Reading a nanobody interface on chorismate mutase

The starting design is a nanobody that sits against helices and a loop of a chorismate mutase from Methanomicrobia, using its CDRs and part of its framework. The structures and outcomes described here are a model's predictions, and none has been measured.

Target sequence: MDLSAVREEIRKIDLKIAELIKARTDLAIHVYKAKKEQNFAIVDNKQVEDVLRRAEEFAIANGLNSDAMKRIFEILIEMNTDEQERFLREGIE

Starting nanobody: QVQLQESGGGLVQAGGSLRLSCAVSGIDFSKSSFYWYRQAPGKQRELVAIINKYGAIYYADSAKGRFTISRDNTKNTVYLQMDNLKPEDTAVYYCNANRLGRGYWGQGTQVTVSS

This is the structural model for those sequences.
């Protein structure tokens, strides 16, 4: 397998990752509305720990670096929280 | 170990002012977002104000025009200036921080506004 072919496959995977990150972040509006209705704090430690635990378990089960996987999901959670705060500032119902 | 220490609460007459402080240690202050919440006896906790890691600010309707949130990155401290206080502002005020999705809470400071 030549390097050019491998790089093309990586580019295809990168696009899928980006699309999934977008899809995940787009759910922030639904999280925001649900939390607003229930008067929850913006930061939900129980949910965050559940997300990070599942990411770590997946990494361990599949021979991936679990610390790296956890860091990736921390960033994804941060992106989601940033959107929820933006919705608050903009007065989104 | 992350610590948030609120101070500046107390008893004040209606129309008065108080400045709350939240001293923060054990996390990267400049990359953290900060919140003030309050909880009156028998009521649910409610968000009062946000100052995020980018400096963007939000106020709840009950706080707009009367309260000012700020942060001082050199002192690792968050402030809530509360002016024109009303008896309905009586509550325990909590500082809350968010770093990488994890939340940290202070122990709270009591604010009592007499009529």
């Amino acid at each position: 397998m030549d390097l050019s072919a491998v790089r093309e496959e990586i580019r295809k995977i990168d696009l899928k990752i980006a699309e999934l990150i977008k899809a995940r972040t787009d759910l922030a509006i639904h999280v925001y509305k649900a939390k607003k209705e229930q008067n929850f704090a913006i930061v939900d430690n129980k949910q965050v720990e559940d997300v990070l635990r599942r990411a770590e378990e997946f990494a361990i089960a599949n021979g991936l670096n679990s610390d790296a996987m956890k860091r990736i999901f921390e960033i994804l959670i941060e992106m989601n929280t940033d959107e929820q705060e933006r919705f608050l500032r903009e007065g989104i119902e | 170990q992350v610590q948030l220490q609120e101070s500046g609460g107390g008893l004040v007459q209606a129309g008065g002012s108080l400045r709350l402080s939240c001293a923060v240690s054990g996390i990267d202050f400049s990359k953290s977002s900060f919140y003030w919440y309050r909880q009156a006896p028998g009521k649910q906790r409610e968000l009062v104000a946000i100052i995020n890691k980018y400096g963007a600010i939000y106020y709840a309707d009950s706080a707009k025009g009367r309260f000012t949130i700020s942060r001082d990155n050199t002192k690792n401290t968050v402030y809530l200036q509360m002016d024109n206080l009303k008896p309905e502002d009586t509550a325990v005020y909590y500082c809350n921080a968010n770093r990488l999705g994890r939340g940290y809470w202070g122990q709270g400071t009591q604010v009592t506004v007499s009529s």

Numbering runs sequentially along each chain, without an antibody scheme. The nanobody's Y35, Y37 and Q44 meet the target's loop at N39 to V43. CDR2 lies along the target's helical stretch from E78 to R89, and CDR3 reaches its N45, E49 and E74. Each mutant is built on and compared with the template, the best design so far. Changes are always in the nanobody.

What does Y35F+G101L do? Y35 in CDR1 rests on the target's I42, V43 and E85 and hydrogen bonds to E85, while G101 in CDR3 only grazes target V43, N45, V48 and I77. Prediction: binding is greatly reduced, and the model cannot place the nanobody reliably. The lost hydroxyl, the added bulk or both could be responsible.

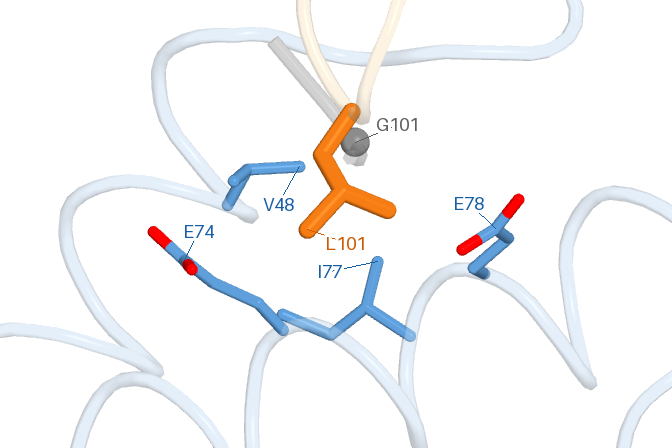
G101L near V48, E74, I77 and E78, with the old side chain gray, the new one orange and target residues blue. In every panel, a dashed line is a polar contact in that particular model; only those that persist from model to model count as bonds in the text.

How about I57V+G101Y? I57 in CDR2 has only glancing contact with the target's R89, and G101 is the same glycine. Prediction: this mutant is far less likely to bind, with no dependable placement. Adding a ring is more drastic than trimming a methyl group, but this pair cannot separate the two.

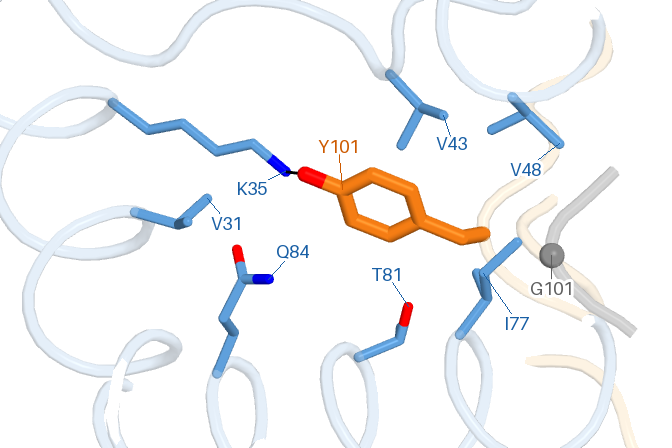
G101Y with target residues including V43, V48, I77 and T81.

And I57V+G101D? Again the old residues only brush the target, but the glycine now becomes small and acidic. Prediction: affinity falls steeply, and the binding position is uncertain. Aspartate may be unwelcome beside the target's hydrophobic V48 and I77 and acidic E78.

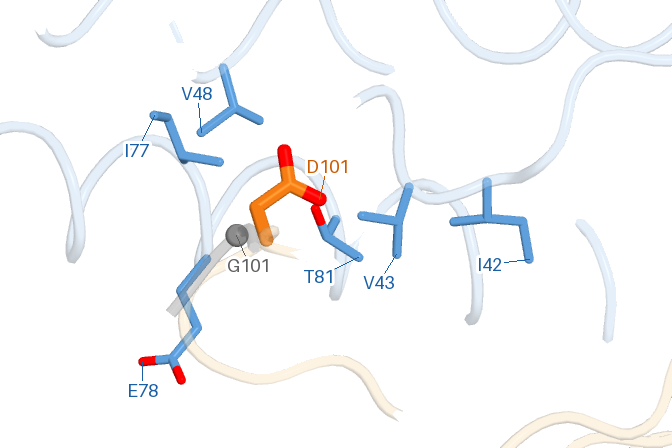
G101D, laid onto the earlier design's pose, near target V43, V48, I77 and E78.

What does G101Y do alone? I57 stays, and only the glycine skimming the target's V48 and I77 changes. Prediction: the change is highly damaging, again leaving no convincing arrangement. Tyrosine is therefore enough to do the harm without I57V. This position may lack room, or need the backbone shapes that glycine allows.

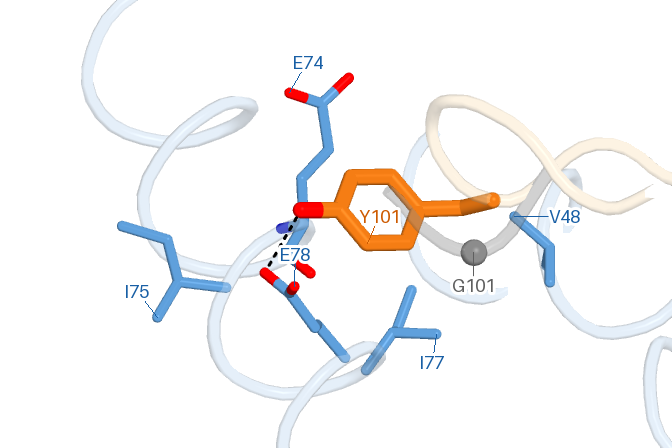
G101Y near target V48, E74, I77 and E78.

What happens with K53R? K53 in CDR2 leans on the target's E78 and forms salt bridges with E78 and D82. Prediction: binding is improved, and this mutant becomes the template. Arginine keeps those salt bridges, so no new partner explains the gain. Its broad guanidinium group may span the acids more comfortably.

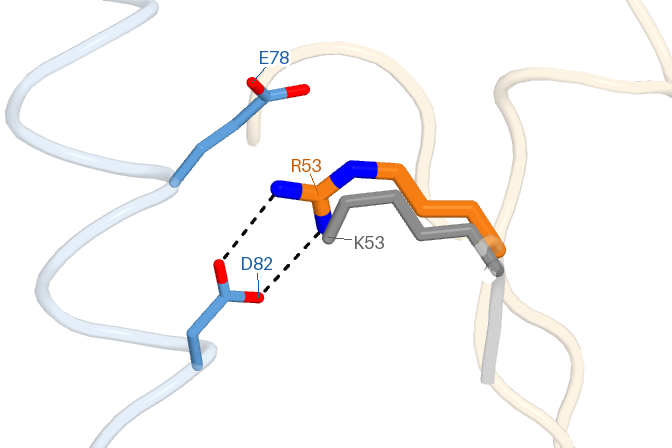
K53R with target E78 and D82.

Does A56Q matter? A56 in CDR2 lies against the target's R89. Prediction: it is tolerated, with binding essentially unchanged, and the template keeps alanine. Glutamine preserves the contact and adds a hydrogen bond to R89. Such a bond may gain little over those both groups could make with water.

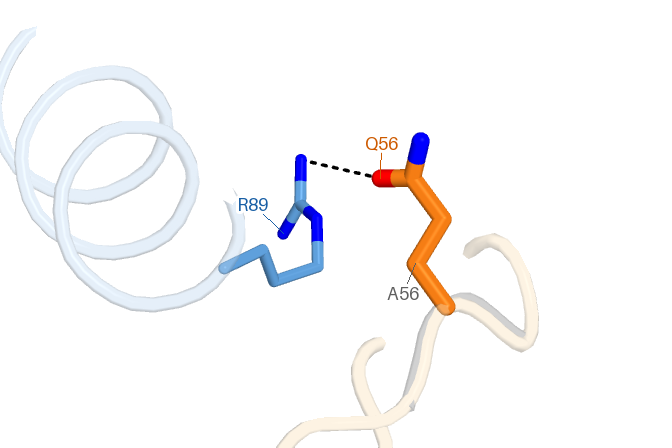
A56Q with target R89.

What follows from Y35N? The tyrosine bridges the target's I42 and V43 and its hydrogen bond partner, E85. Prediction: affinity decreases. Asparagine makes no lasting contact, and the nanobody's Y37 loses its hold on target A41 and the I42 backbone. Although the nanobody's S33 picks up a bond to E85, that apparently cannot replace the ring's reach and packing.

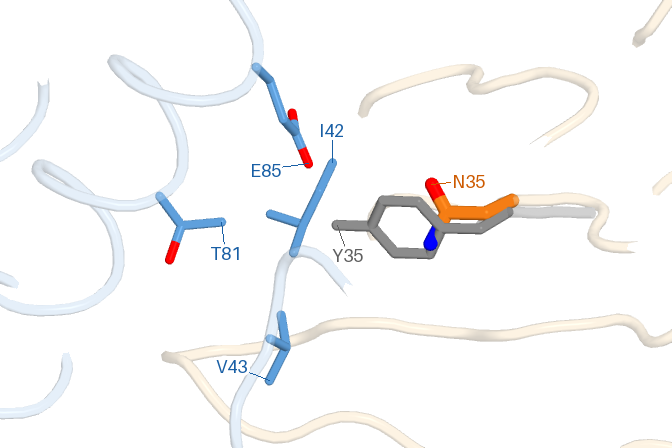
Y35N with target I42, V43, T81 and E85.

How does N98F fare? N98 in CDR3 sits against the target's V43. Prediction: affinity is much lower. Phenylalanine touches target V43, E78 and T81, but the nanobody's Y35 loses its packing against V43 and E85. The new ring seems to make its contacts at a neighbor's expense.

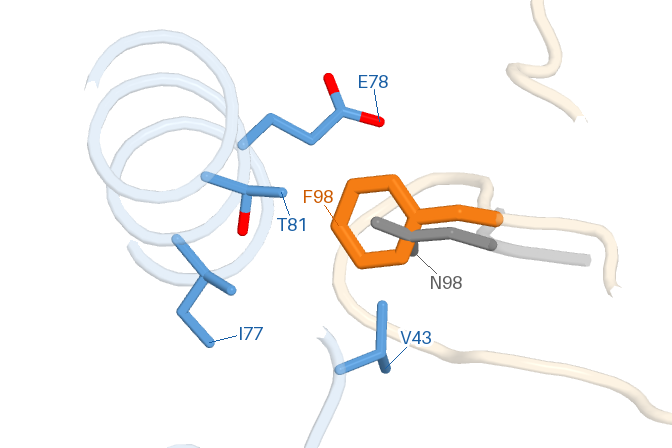
N98F among target V43, I77, E78 and T81.

What is the effect of N52T? N52 in CDR2 makes only faint contact with the target's E85 and R89. Prediction: binding is sharply reduced. Threonine is just as peripheral, while the backbone of the nanobody's L100 loses a hydrogen bond to target E78. The local contacts do not explain so large an effect, though asparagine may help shape CDR2.

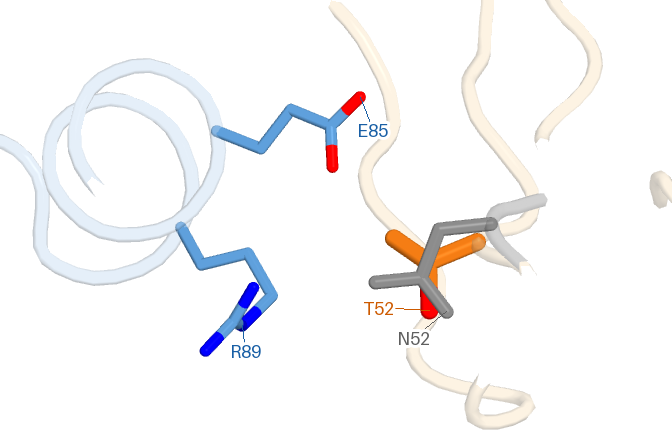
N52T near target E85 and R89.

Where does N98V+R102W lead? N98 touches the target's V43, while R102 in CDR3 forms salt bridges with target E49 and E74 but sits near the like-charged K70. Prediction: the pair is advantageous and joins K53R in the template. Valine keeps the V43 contact, although the nanobody's Y35 loses its own. Tryptophan spreads over target N45, V48, E49 and L52. Covering this partly hydrophobic patch and removing the repulsion may outweigh the lost salt bridges, but neither change can be credited alone.

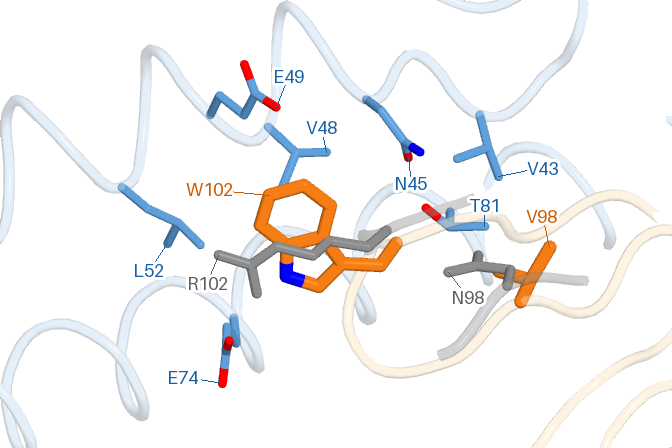
N98V+R102W with target residues including V43, N45, V48, E49 and L52.

What about R53N+V98E? R53 pairs with the target's E78 and D82, and V98 rests on its V43. Prediction: the mutant is much less likely to bind, and the model finds no trustworthy fit. Removing a positive charge and adding a negative one both seem ill suited to this acidic surface, though their shares are unknown.

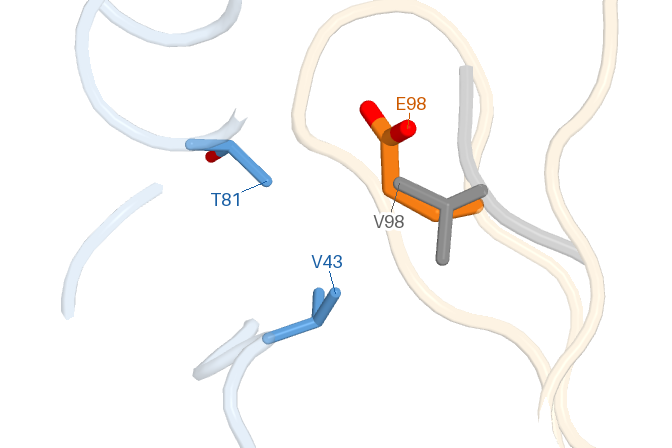
V98E near target V43 and T81.

How does Y58R play out? Y58 in CDR2 lies across the target's L88 and R89. Prediction: affinity drops substantially. Arginine touches target E85, R86 and L88, putting its charge close to that of R86, and the nanobody's A56 loses contact with R89. Repulsion and the loss of a flat ring are plausible causes.

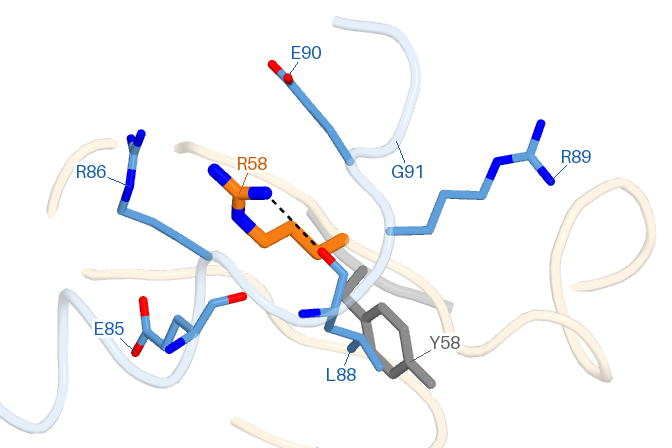
Y58R with target residues including E85, R86, L88 and R89.

What comes of Y35I+R53K? Y35 now contacts the target's I42 and hydrogen bonds to E85, while R53 engages target E78 and D82. Prediction: the combination is severely damaging, leaving the nanobody's position unresolved. Lysine formed salt bridges in the starting design, so suspicion falls more on isoleucine, which cannot hydrogen bond to E85. Both may contribute.

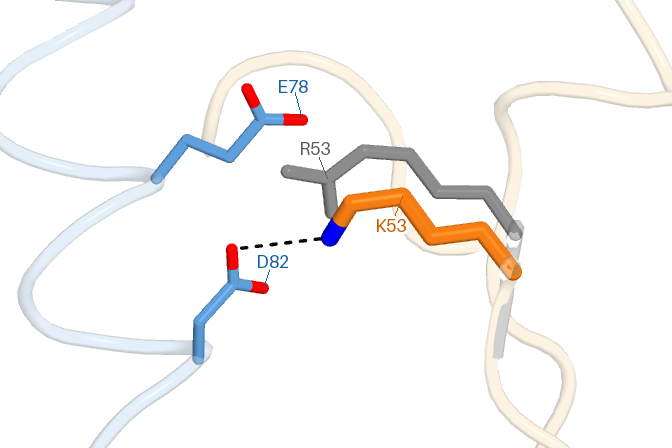
R53K with target E78 and D82.

What does S33K+L100N bring? S33 in CDR1 only skims the target's E85, while L100 in CDR3 rests on target E74 and bonds to E78 through its backbone. Prediction: affinity is lower. Lysine gains a hydrogen bond to target T81 and salt bridges with D82 and E85. Asparagine still touches E74, but the backbone bond is gone, as is the nanobody's R53 packing against E78. These losses may outweigh the new charge pairs, though the two changes cannot be separated.

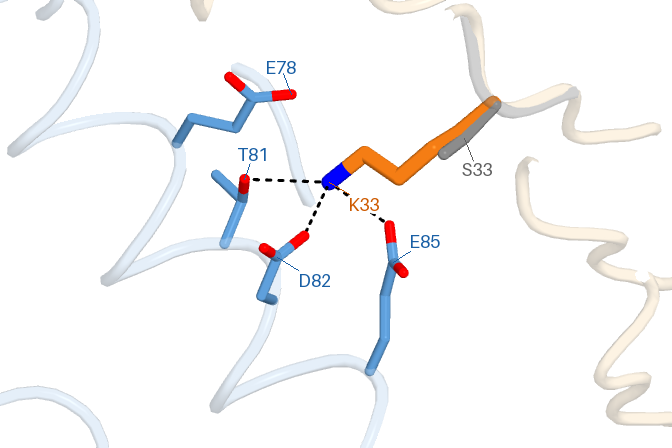
S33K with target E78, T81, D82 and E85.

And G101V in this template? The glycine lightly brushes the target's V43, N45, V48, I77 and E78. Prediction: binding is strongly reduced. Valine nestles against target V48, E74 and I77, but the nanobody's Y35 and I50 lose their packing on E85, and its L100 loses the bond to E78. Even a modest side chain seems to shift the interface, consistent with the other replacements here.

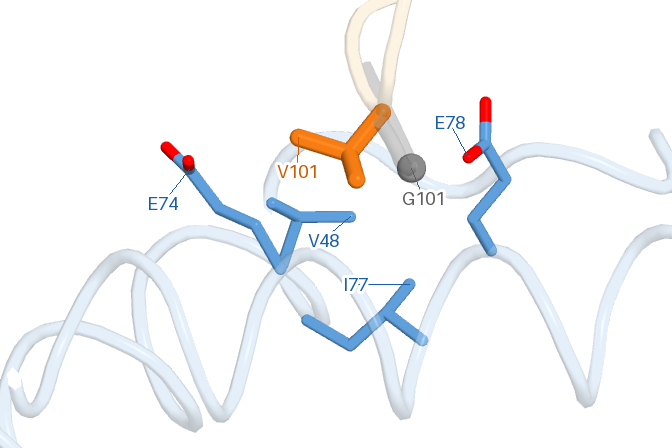
G101V with target V48, E74, I77 and E78.

What results from S33T+Y35F? S33 is at the fringe of the target's E85, while Y35 bonds to that glutamate and touches target I42. Prediction: affinity decreases greatly. Threonine finds no stable partner, and phenylalanine keeps only I42. The nanobody's Y37 also loses its bond to the I42 backbone, and a new salt bridge from its R99 to target E78 does not compensate. A role for the tyrosine hydroxyl fits every mutant at position 35, although Y35F is never tested alone.

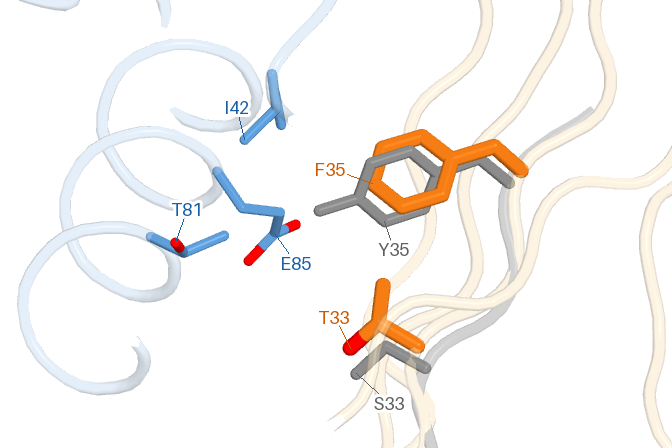
S33T+Y35F with target I42, T81 and E85.

The best design overall carries K53R+N98V+R102W. It is predicted to be far more likely to bind than the start, with moderate confidence in the modelled interface.

Final nanobody: QVQLQESGGGLVQAGGSLRLSCAVSGIDFSKSSFYWYRQAPGKQRELVAIINRYGAIYYADSAKGRFTISRDNTKNTVYLQMDNLKPEDTAVYYCNAVRLGWGYWGQGTQVTVSS

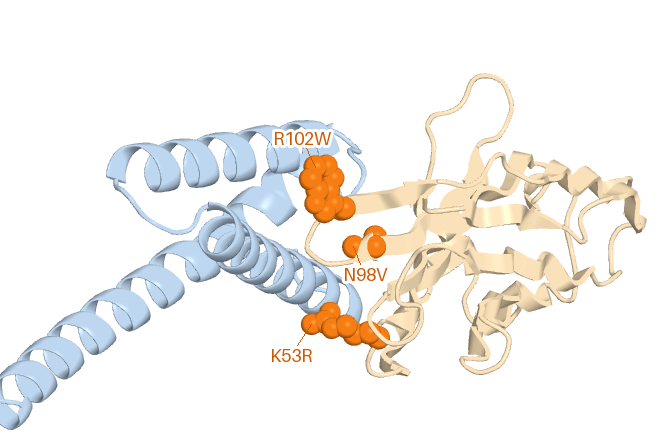
The final complex, with the target pale blue, the nanobody pale orange and side chains that differ from the start as orange spheres.

For this target, the predictions favor a nanobody with arginine at 53 facing the acids E78 and D82, tyrosine at 35 bonding to E85, and tyrosine at 58 covering L88 and R89. In CDR3 they favor, as a pair, compact valine at 98 against the target's V43 and tryptophan at 102 over its N45, V48, E49 and L52. The nanobody's Y37 and Q44 hold the target's loop, while the backbones of its L100 and G103 bond to target E78 and N45.

The predictions also favor keeping the nanobody's G101 and N52, however little they touch, while position 56 accepts alanine or glutamine. They argue against a bulky ring at 98, a positive charge at 58, acidic side chains at 98 or 101 (seen only in paired changes), and new contacts that displace the existing ones.